The target is a nonstructural protein, possibly a single domain of it.

Target sequence: MKNCVFTLYNNLSCRYGDVMSYPTEGFAQKVLSVQLPKMNMDLSEYELCRIGEIDVQTGLIEPCPVKRIPWNSIQPLEQKAE

Starting nanobody, numbered sequentially along the chain: QVQLQESGGGLVQAGGSLRLSCAASGTLSNILGRGWYRQAPGKEREFVATILDDGDTKYADSVKGRFTISRDNAKNTVYLQMNSLKPEDTAVYYCAVSKESGYSSFGFRSYWGQGTQVTVSS

This is the structural model for those sequences.
Amino acid sequence: MKNCVFTLYNNLSCRYGDVMSYPTEGFAQKVLSVQLPKMNMDLSEYELCRIGEIDVQTGLIEPCPVKRIPWNSIQPLEQKAE
Amino acid sequence: QVQLQESGGGLVQAGGSLRLSCAASGTLSNILGRGWYRQAPGKEREFVATILDDGDTKYADSVKGRFTISRDNAKNTVYLQMNSLKPEDTAVYYCAVSKESGYSSFGFRSYWGQGTQVTVSS
């Protein structure tokens, strides 16, 4: 069983941040899109990047080319804003 | 810890120019980058330009060739020279600073100004 490995990219500093893992890209998008604003981190400052996979049984990490995951590729509209 | 104050916004005709300034004060060590974001009404805030600690610059594609970021380290001030302005450049422009952090904020710490309005009439 493998989890995806992620980091955030900051366009202002042109740097990648801490490494984290989640089961899927969609899970990471959903969790981080809620968590970052709660930490006063504006989503527009960061890009979510997938950088590899980790085997959760062996702990082996396989890198992949950096893949940018747009924040708005999950359901971007909450039509119940009214 | 870091206070940012933008200035230089205003109303300008299309094709015109403006120069924005961002003065920084407070604890200014370990700055990785300083730059500008903008937010038009009804849109998400978007990256405009940054100048890194080593002097390298980066621009959004929409402003390349028209905007120039620069700094005066003695004054702790970053400038955005905006030329050939278009109505689509109309937005609130925010100054921002990114510092290195080892905290649970995923390795980032950022500070934002309150913004300055730029309005480009057609």

All structures and binding effects described here are computed predictions, not measurements.

The first candidate applies L32Q/F106K/S110N to the starting nanobody, the initial working design. Binder L32, in CDR1, rests on target S13 and R15. In CDR3, F106 sits among target L8, M20, L32, L36, M39 and M41, its backbone hydrogen-bonded to that of D18, while S110 hydrogen-bonds to target E45. The variant is predicted to bind about as well as the working design and is not kept. Q32 only grazes its partners and K106 retains just the target's M39 and M41, but N110 hydrogen-bonds to target N10 and E45 and lies against L12. These gains may offset the lost hydrophobic packing.

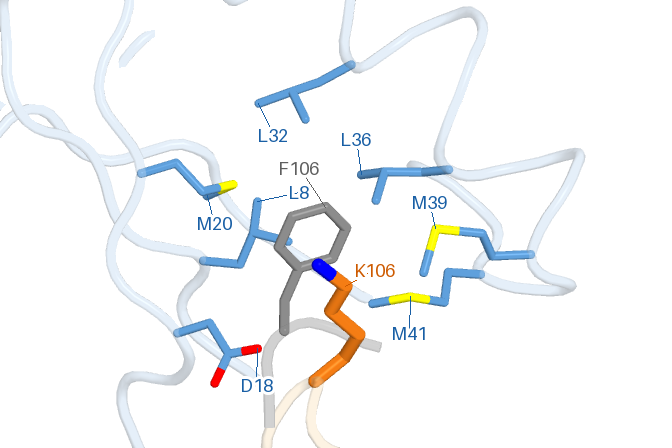
F106K near target L8, D18, M20, L32, L36, M39 and M41, with the old side chain gray, the new one orange and target residues blue. The close-ups each come from a single predicted structure, whose polar contacts are dashed; the text counts only contacts that most of the models share.

The next candidate is G33M/A96M/F106V. G33, in CDR1, lightly contacts target L12 and S13, A96 in CDR3 brushes the same L12, and F106 occupies the hydrophobic patch. The set is a large predicted downgrade to binding and is dropped. No reliable complex emerges. Two methionines may crowd target L12 while valine underfills the patch, but the effects cannot be separated.

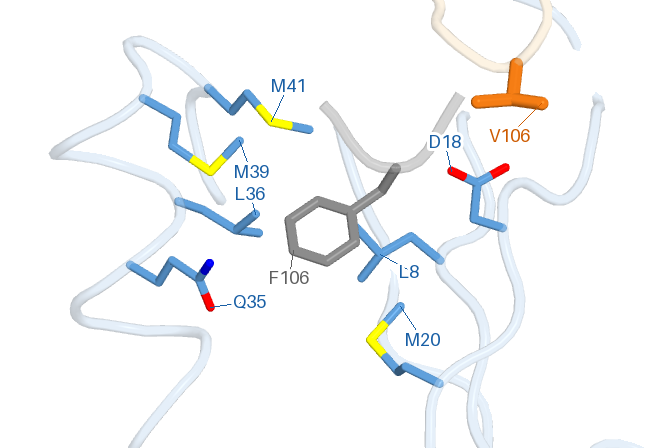
F106V, overlaid on the earlier design's pose, near target L8, M20, L36, M39 and M41.

S98H replaces a CDR3 serine that hydrogen-bonds to target N10 and packs against L12. Against the working design, it loses on predicted binding by a wide margin, so serine stays. The binder no longer has a dependable placement, which suggests that an imidazole ring does not fit beside this target loop.

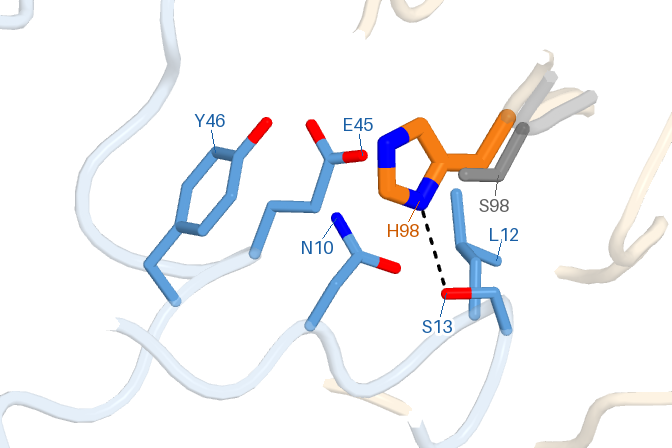
S98H near target N10, L12 and S13.

G33I/K58H/A96F changes the two small residues bordering target L12, together with CDR2 residue K58, which hydrogen-bonds to target N11 and lies on C14. The result is a large loss of predicted affinity, and the edits are discarded. The binding mode is too uncertain to yield contacts. Crowding around target L12 is again plausible, although K58H may also contribute.

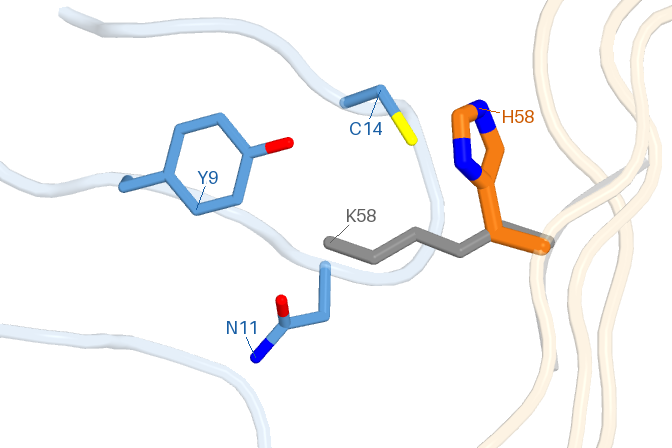
K58H, overlaid on the earlier design's pose, near target Y9, N11 and C14.

R34K alters a CDR1 arginine in marginal contact with target L12. Computed affinity stays about level with the working design, which is unchanged. Lysine makes the same faint contact and keeps the positive charge. Binder S98 loses its bond to target N10 and binder F108 leaves target R15 and Y16, apparently at little cost.

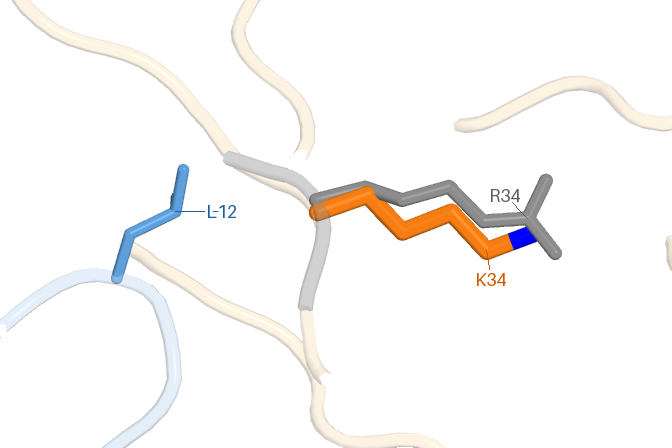
R34K beside target L12.

G107N adds a side chain to a CDR3 glycine whose backbone hydrogen-bonds to target D18. The binder bearing it is predicted to hold the target less well than the working design, and glycine is retained. N107 makes no lasting contact, and neighboring F106 loses both its backbone bond to target D18 and its packing on target L32. Glycine probably permits a loop shape that seats both residues.

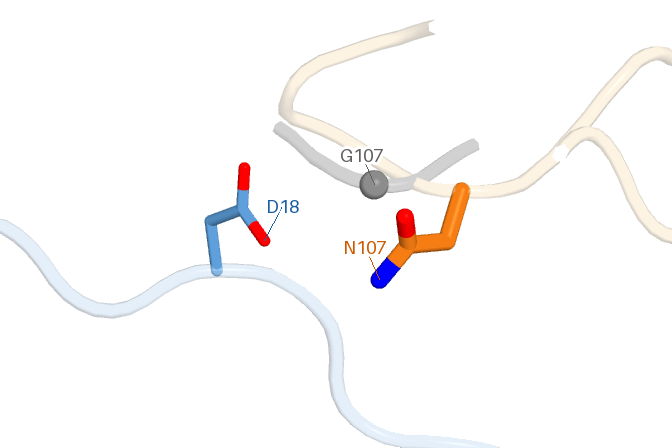
G107N beside target D18.

A96K/F106I/G107S edits the alanine near target L12, the phenylalanine in the hydrophobic patch and the glycine bonded to target D18. This variant is expected to bind about as well as the working design and is not adopted. I106 merely skims target Y46 and S107 has no stable partner, but K96 forms salt bridges with target D42 and E45. Charge pairing on this acidic surface may compensate for the disengaged loop tip, although A96K is not tested alone.

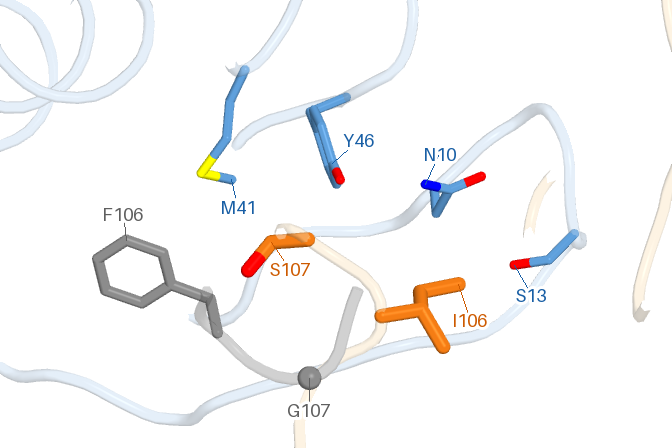
F106I and G107S, with the old binder overlaid on the new pose, near target N10, S13, M41 and Y46.

F106N places a small polar amide where the ring contacts target L8, M20, L32, L36, M39 and M41. It amounts to a predicted downgrade to binding and is set aside. N106 leaves the patch to hydrogen-bond and pack with target Y46, which binder F108 stops touching. Asparagine is poorly suited to leucines and methionines, and the loss suggests that the earlier ties without F106 relied on their accompanying edits.

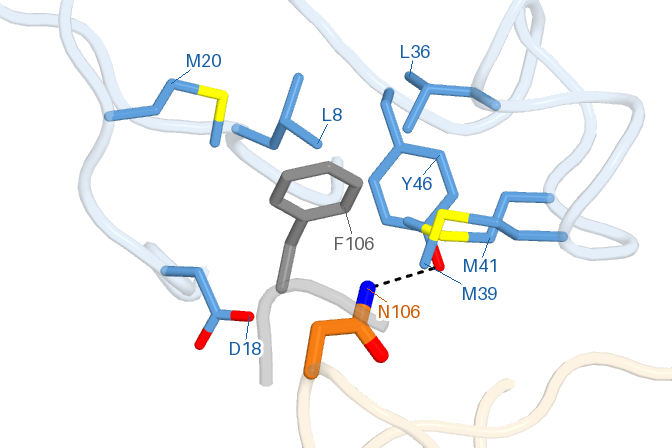
F106N near target L8, M20, L36, M39, M41 and Y46.

G33A adds a methyl group to the CDR1 glycine that grazes target L12 and S13. Against the working design, it wins on predicted binding, and it becomes the new working design. A33 now packs against both residues. In the framework, Y37 gains a hydrogen bond to target N11 and R45 packs on target D42 and S44, while the bonds from binder K58 and S98 to target N11 and N10 lapse. The methyl probably fills a small gap that methionine or isoleucine may have overfilled.

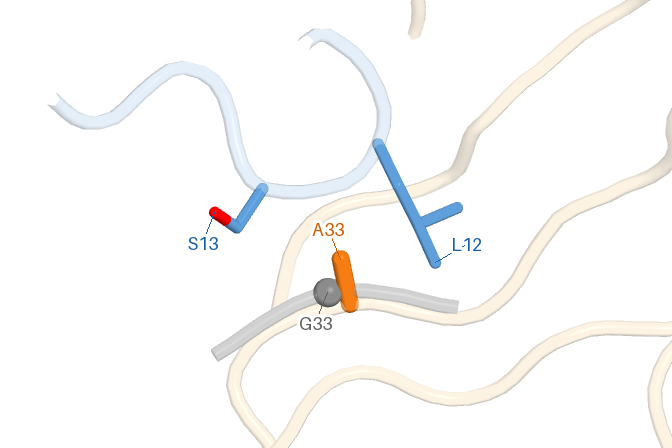
G33A beside target L12 and S13.

G107D/F108A/S110R changes three CDR3 residues in the G33A background. G107 bonds to target D18, F108 lies against target L8, N10, G17 and Y46, and S110 bonds to target E45. Predicted affinity drops steeply, and the candidate is rejected. R110 makes a salt bridge with target E45, but D107 and A108 have no persistent contacts, and F106 loses its backbone bond to target D18. The new ion pair seems unable to replace the aromatic packing and loop geometry, and D107 may also repel target D18.

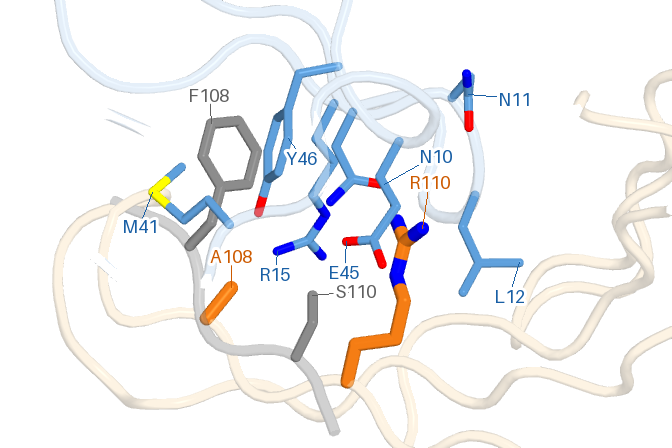
S110R and F108A near target N10, L12, R15, E45 and Y46.

D56G removes a CDR2 aspartate that has no regular contact with the target. Modelled affinity sinks far below that of the working design, so aspartate remains. G56 makes no contact either, while binder Y37 loses its bond to target N11 and R45 its packing on target D42 and S44. The contacts do not explain so large a loss, and an effect on CDR2 shape is only a conjecture.

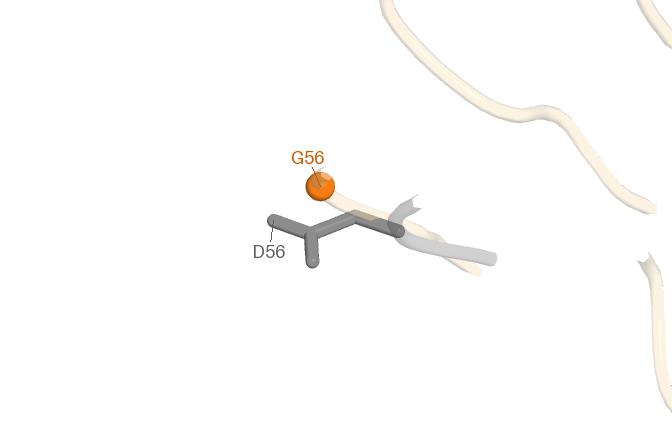
D56G, with no target residue close enough to be drawn.

L32W/V97F/S105I enlarges the CDR1 leucine on target S13 and R15 and two CDR3 residues: V97, at the edge of target L12, and S105, on target M41. This binder is expected to attach less firmly than the working design and is not carried forward. W32 keeps the leucine's partners and adds a hydrogen bond to the backbone of target S13, F97 remains peripheral, and I105 shifts to target D18. Binder A33 no longer packs on target S13, so the added bulk may disturb the existing fit.

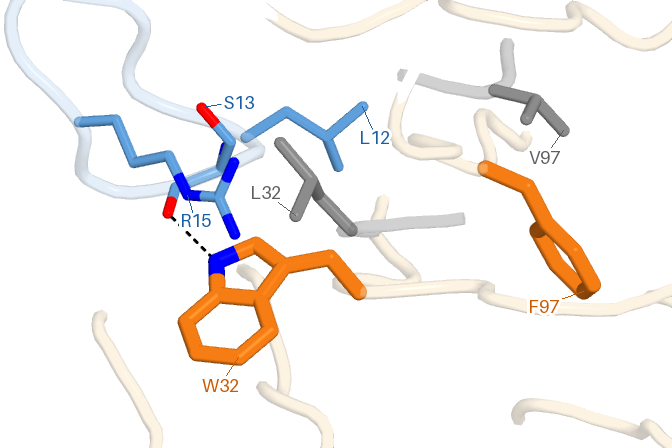
L32W and V97F near target L12, S13 and R15.

L32E/R34K/S98D edits the binder leucine on target S13 and R15, along with R34 and S98, which respectively graze and pack against target L12. The variant is predicted to bind far less tightly than the working design and is dropped. It has no credible docked arrangement. R34K was neutral alone in the starting design, so suspicion falls on the acidic edits, perhaps through burial of D98 against the target leucine.

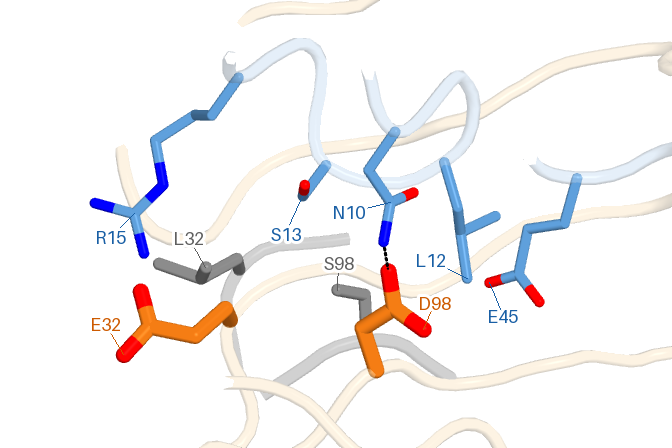
S98D and L32E near target N10, L12, S13 and R15.

A96G/V97A/F108L shrinks two CDR3 residues on the fringe of target L12 and replaces the ring that meets target L8, N10, G17 and Y46. The combination is a major downgrade to predicted binding and is not kept. G96 and A97 remain marginal, L108 holds only target Y46, and binder Y37 loses target N11 and L12. Leucine probably cannot cover the surface that the ring spans, though the other edits may also loosen the base of CDR3.

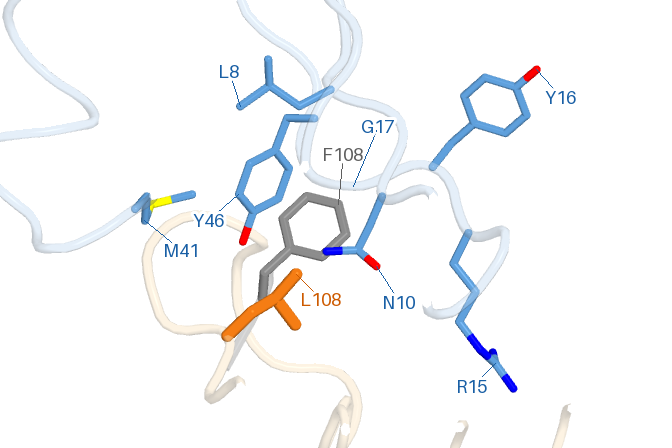
F108L near target L8, N10, G17 and Y46.

S98V puts a compact hydrophobic residue in place of the serine that now only packs on target L12. It roughly ties with the working design on predicted binding, and serine stays. V98 contacts target N10, L12 and S13, and binder F108 regains target R15 and Y16. However, F108 leaves target L8 and binder L52 leaves target C14. Valine appears to fit where histidine did not, with gains and losses roughly balanced.

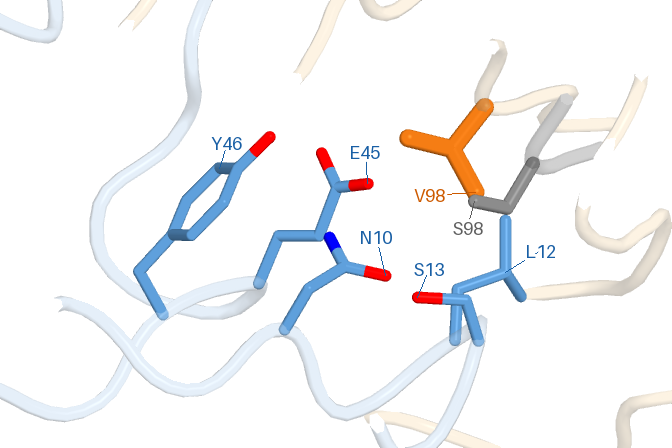
S98V near target N10, L12 and S13.

A33V/T50V/F106Y changes the alanine on target L12 and S13, the phenylalanine in the hydrophobic patch, and T50 in CDR2, which packs on target L12 and hydrogen-bonds to its backbone. The outcome is a severe loss of predicted affinity, and none of the edits is retained. No trustworthy pose is obtained. Each edit carries a possible penalty: V33 adds bulk in a tight space, V50 lacks the threonine hydroxyl, and Y106 brings a hydroxyl into nonpolar surroundings.

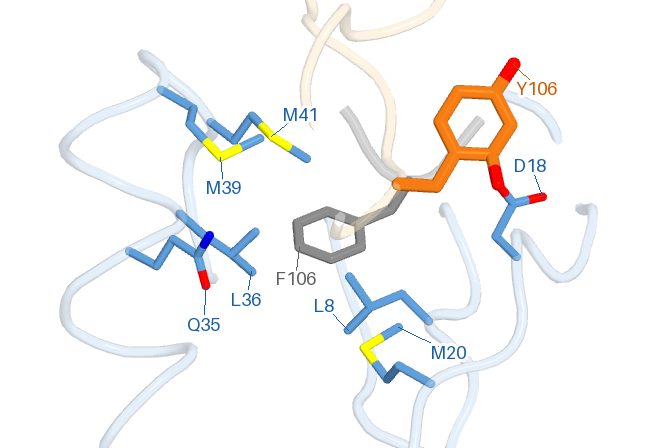
F106Y near target L8, M20, Q35, L36, M39 and M41.

L52Y replaces a CDR2 leucine lying against target S13 and C14. Computed affinity falls well below that of the working design, which keeps its leucine. The complex cannot be modelled with confidence. A long, rigid aromatic side chain may leave too little room for the target loop to settle against CDR2.

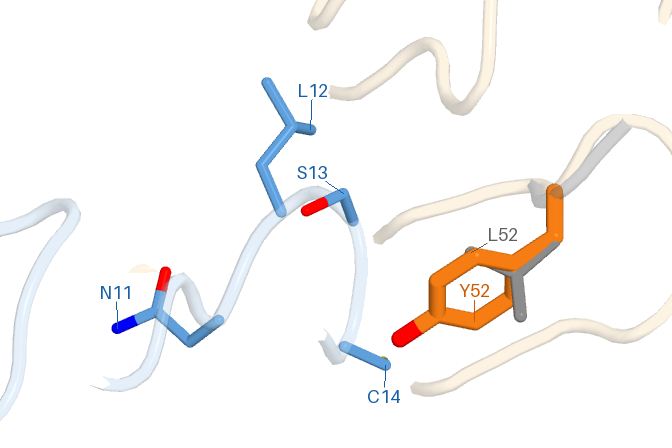
L52Y, overlaid on the earlier design's pose, near target N11, L12, S13 and C14.

G107R substitutes a long basic residue for the glycine bonded through its backbone to target D18. The resulting binder is predicted to grip the target less well than the working design and is discarded. Despite the opposite charges, R107 only brushes the aspartate. As with G107N, F106 loses its backbone bond to target D18 and its contact with target L32, again suggesting that backbone geometry matters most here.

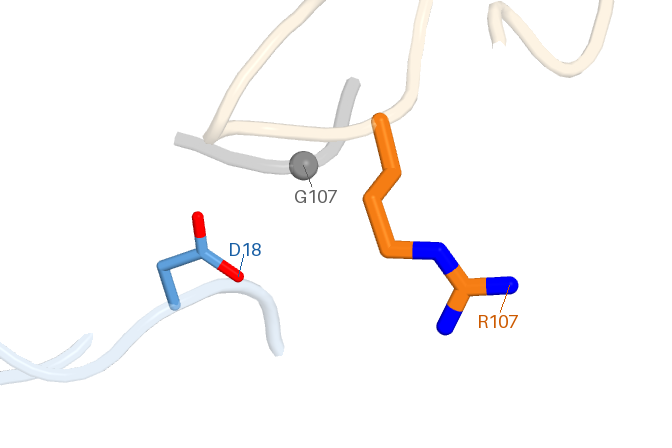
G107R beside target D18.

D54G/S98V/S105P edits a CDR2 aspartate with no stable target contact, the serine on target L12 and the serine on target M41. The variant is predicted to bind more tightly than the working design and replaces it. G54 makes no steady contact, V98 packs on target N10, L12 and S13, and P105 rests on target M39, while binder S110 picks up target M41. Proline may steady the loop just ahead of F106. Since S98V alone was neutral, the gain probably involves S105P, D54G or the combination.

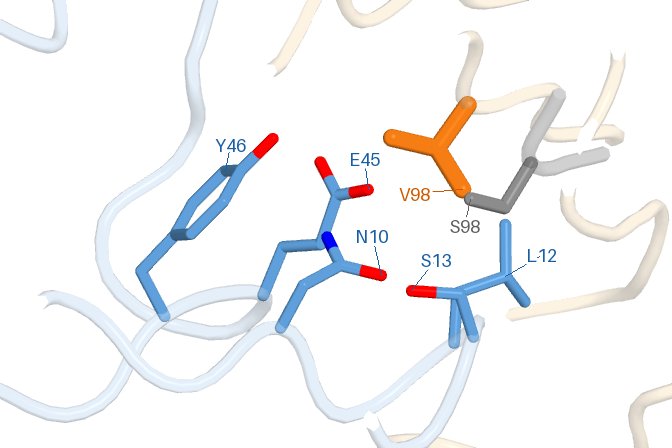
S98V near target N10, L12, S13, E45 and Y46.

The best design overall is therefore G33A/D54G/S98V/S105P. It is predicted to bind far better than the starting nanobody, with moderate confidence in the modelled interface.

Final sequence: QVQLQESGGGLVQAGGSLRLSCAASGTLSNILARGWYRQAPGKEREFVATILDGGDTKYADSVKGRFTISRDNAKNTVYLQMNSLKPEDTAVYYCAVVKESGYSPFGFRSYWGQGTQVTVSS

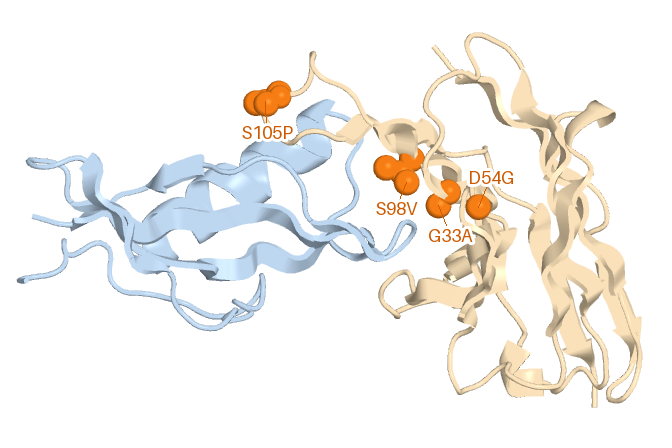
The final complex, with the target pale blue, the binder pale orange and side chains that differ from the start shown as orange spheres.

The predictions favor a close fit around the target's N11–S13 loop, especially L12. Alanine at binder position 33 gives the only gain traced to a single edit, whereas larger residues there appear only in candidates with large predicted losses. Position 98 accepts serine or valine, and T50 and Y37 supply hydrogen bonds to the loop. Histidine at 98 and tyrosine in place of L52 are best avoided, and acidic residues at 32 and 98 are suspect.

In CDR3, the models favor a large nonpolar ring at 106 for the patch formed by target L8, M20, L32, L36, M39 and M41, with proline a suitable neighbor at 105. Flexible glycine at 107 supports the backbone bonds to target D18, and phenylalanine at 108 covers target N10, R15, Y16, G17 and Y46. Asparagine at 106 and asparagine or arginine at 107 each lower predicted affinity, and both candidates with a smaller residue at 108 fare much worse. Replacing F106 or G107 at best gives a tie, and only when other edits add contacts elsewhere.

The target's acidic D42 and E45 suit basic or hydrogen-bonding partners, supplied by binder R45 and S110, although added salt bridges never produce a net predicted gain here. The predictions also favor keeping binder D56, even though it has no steady contact with the target.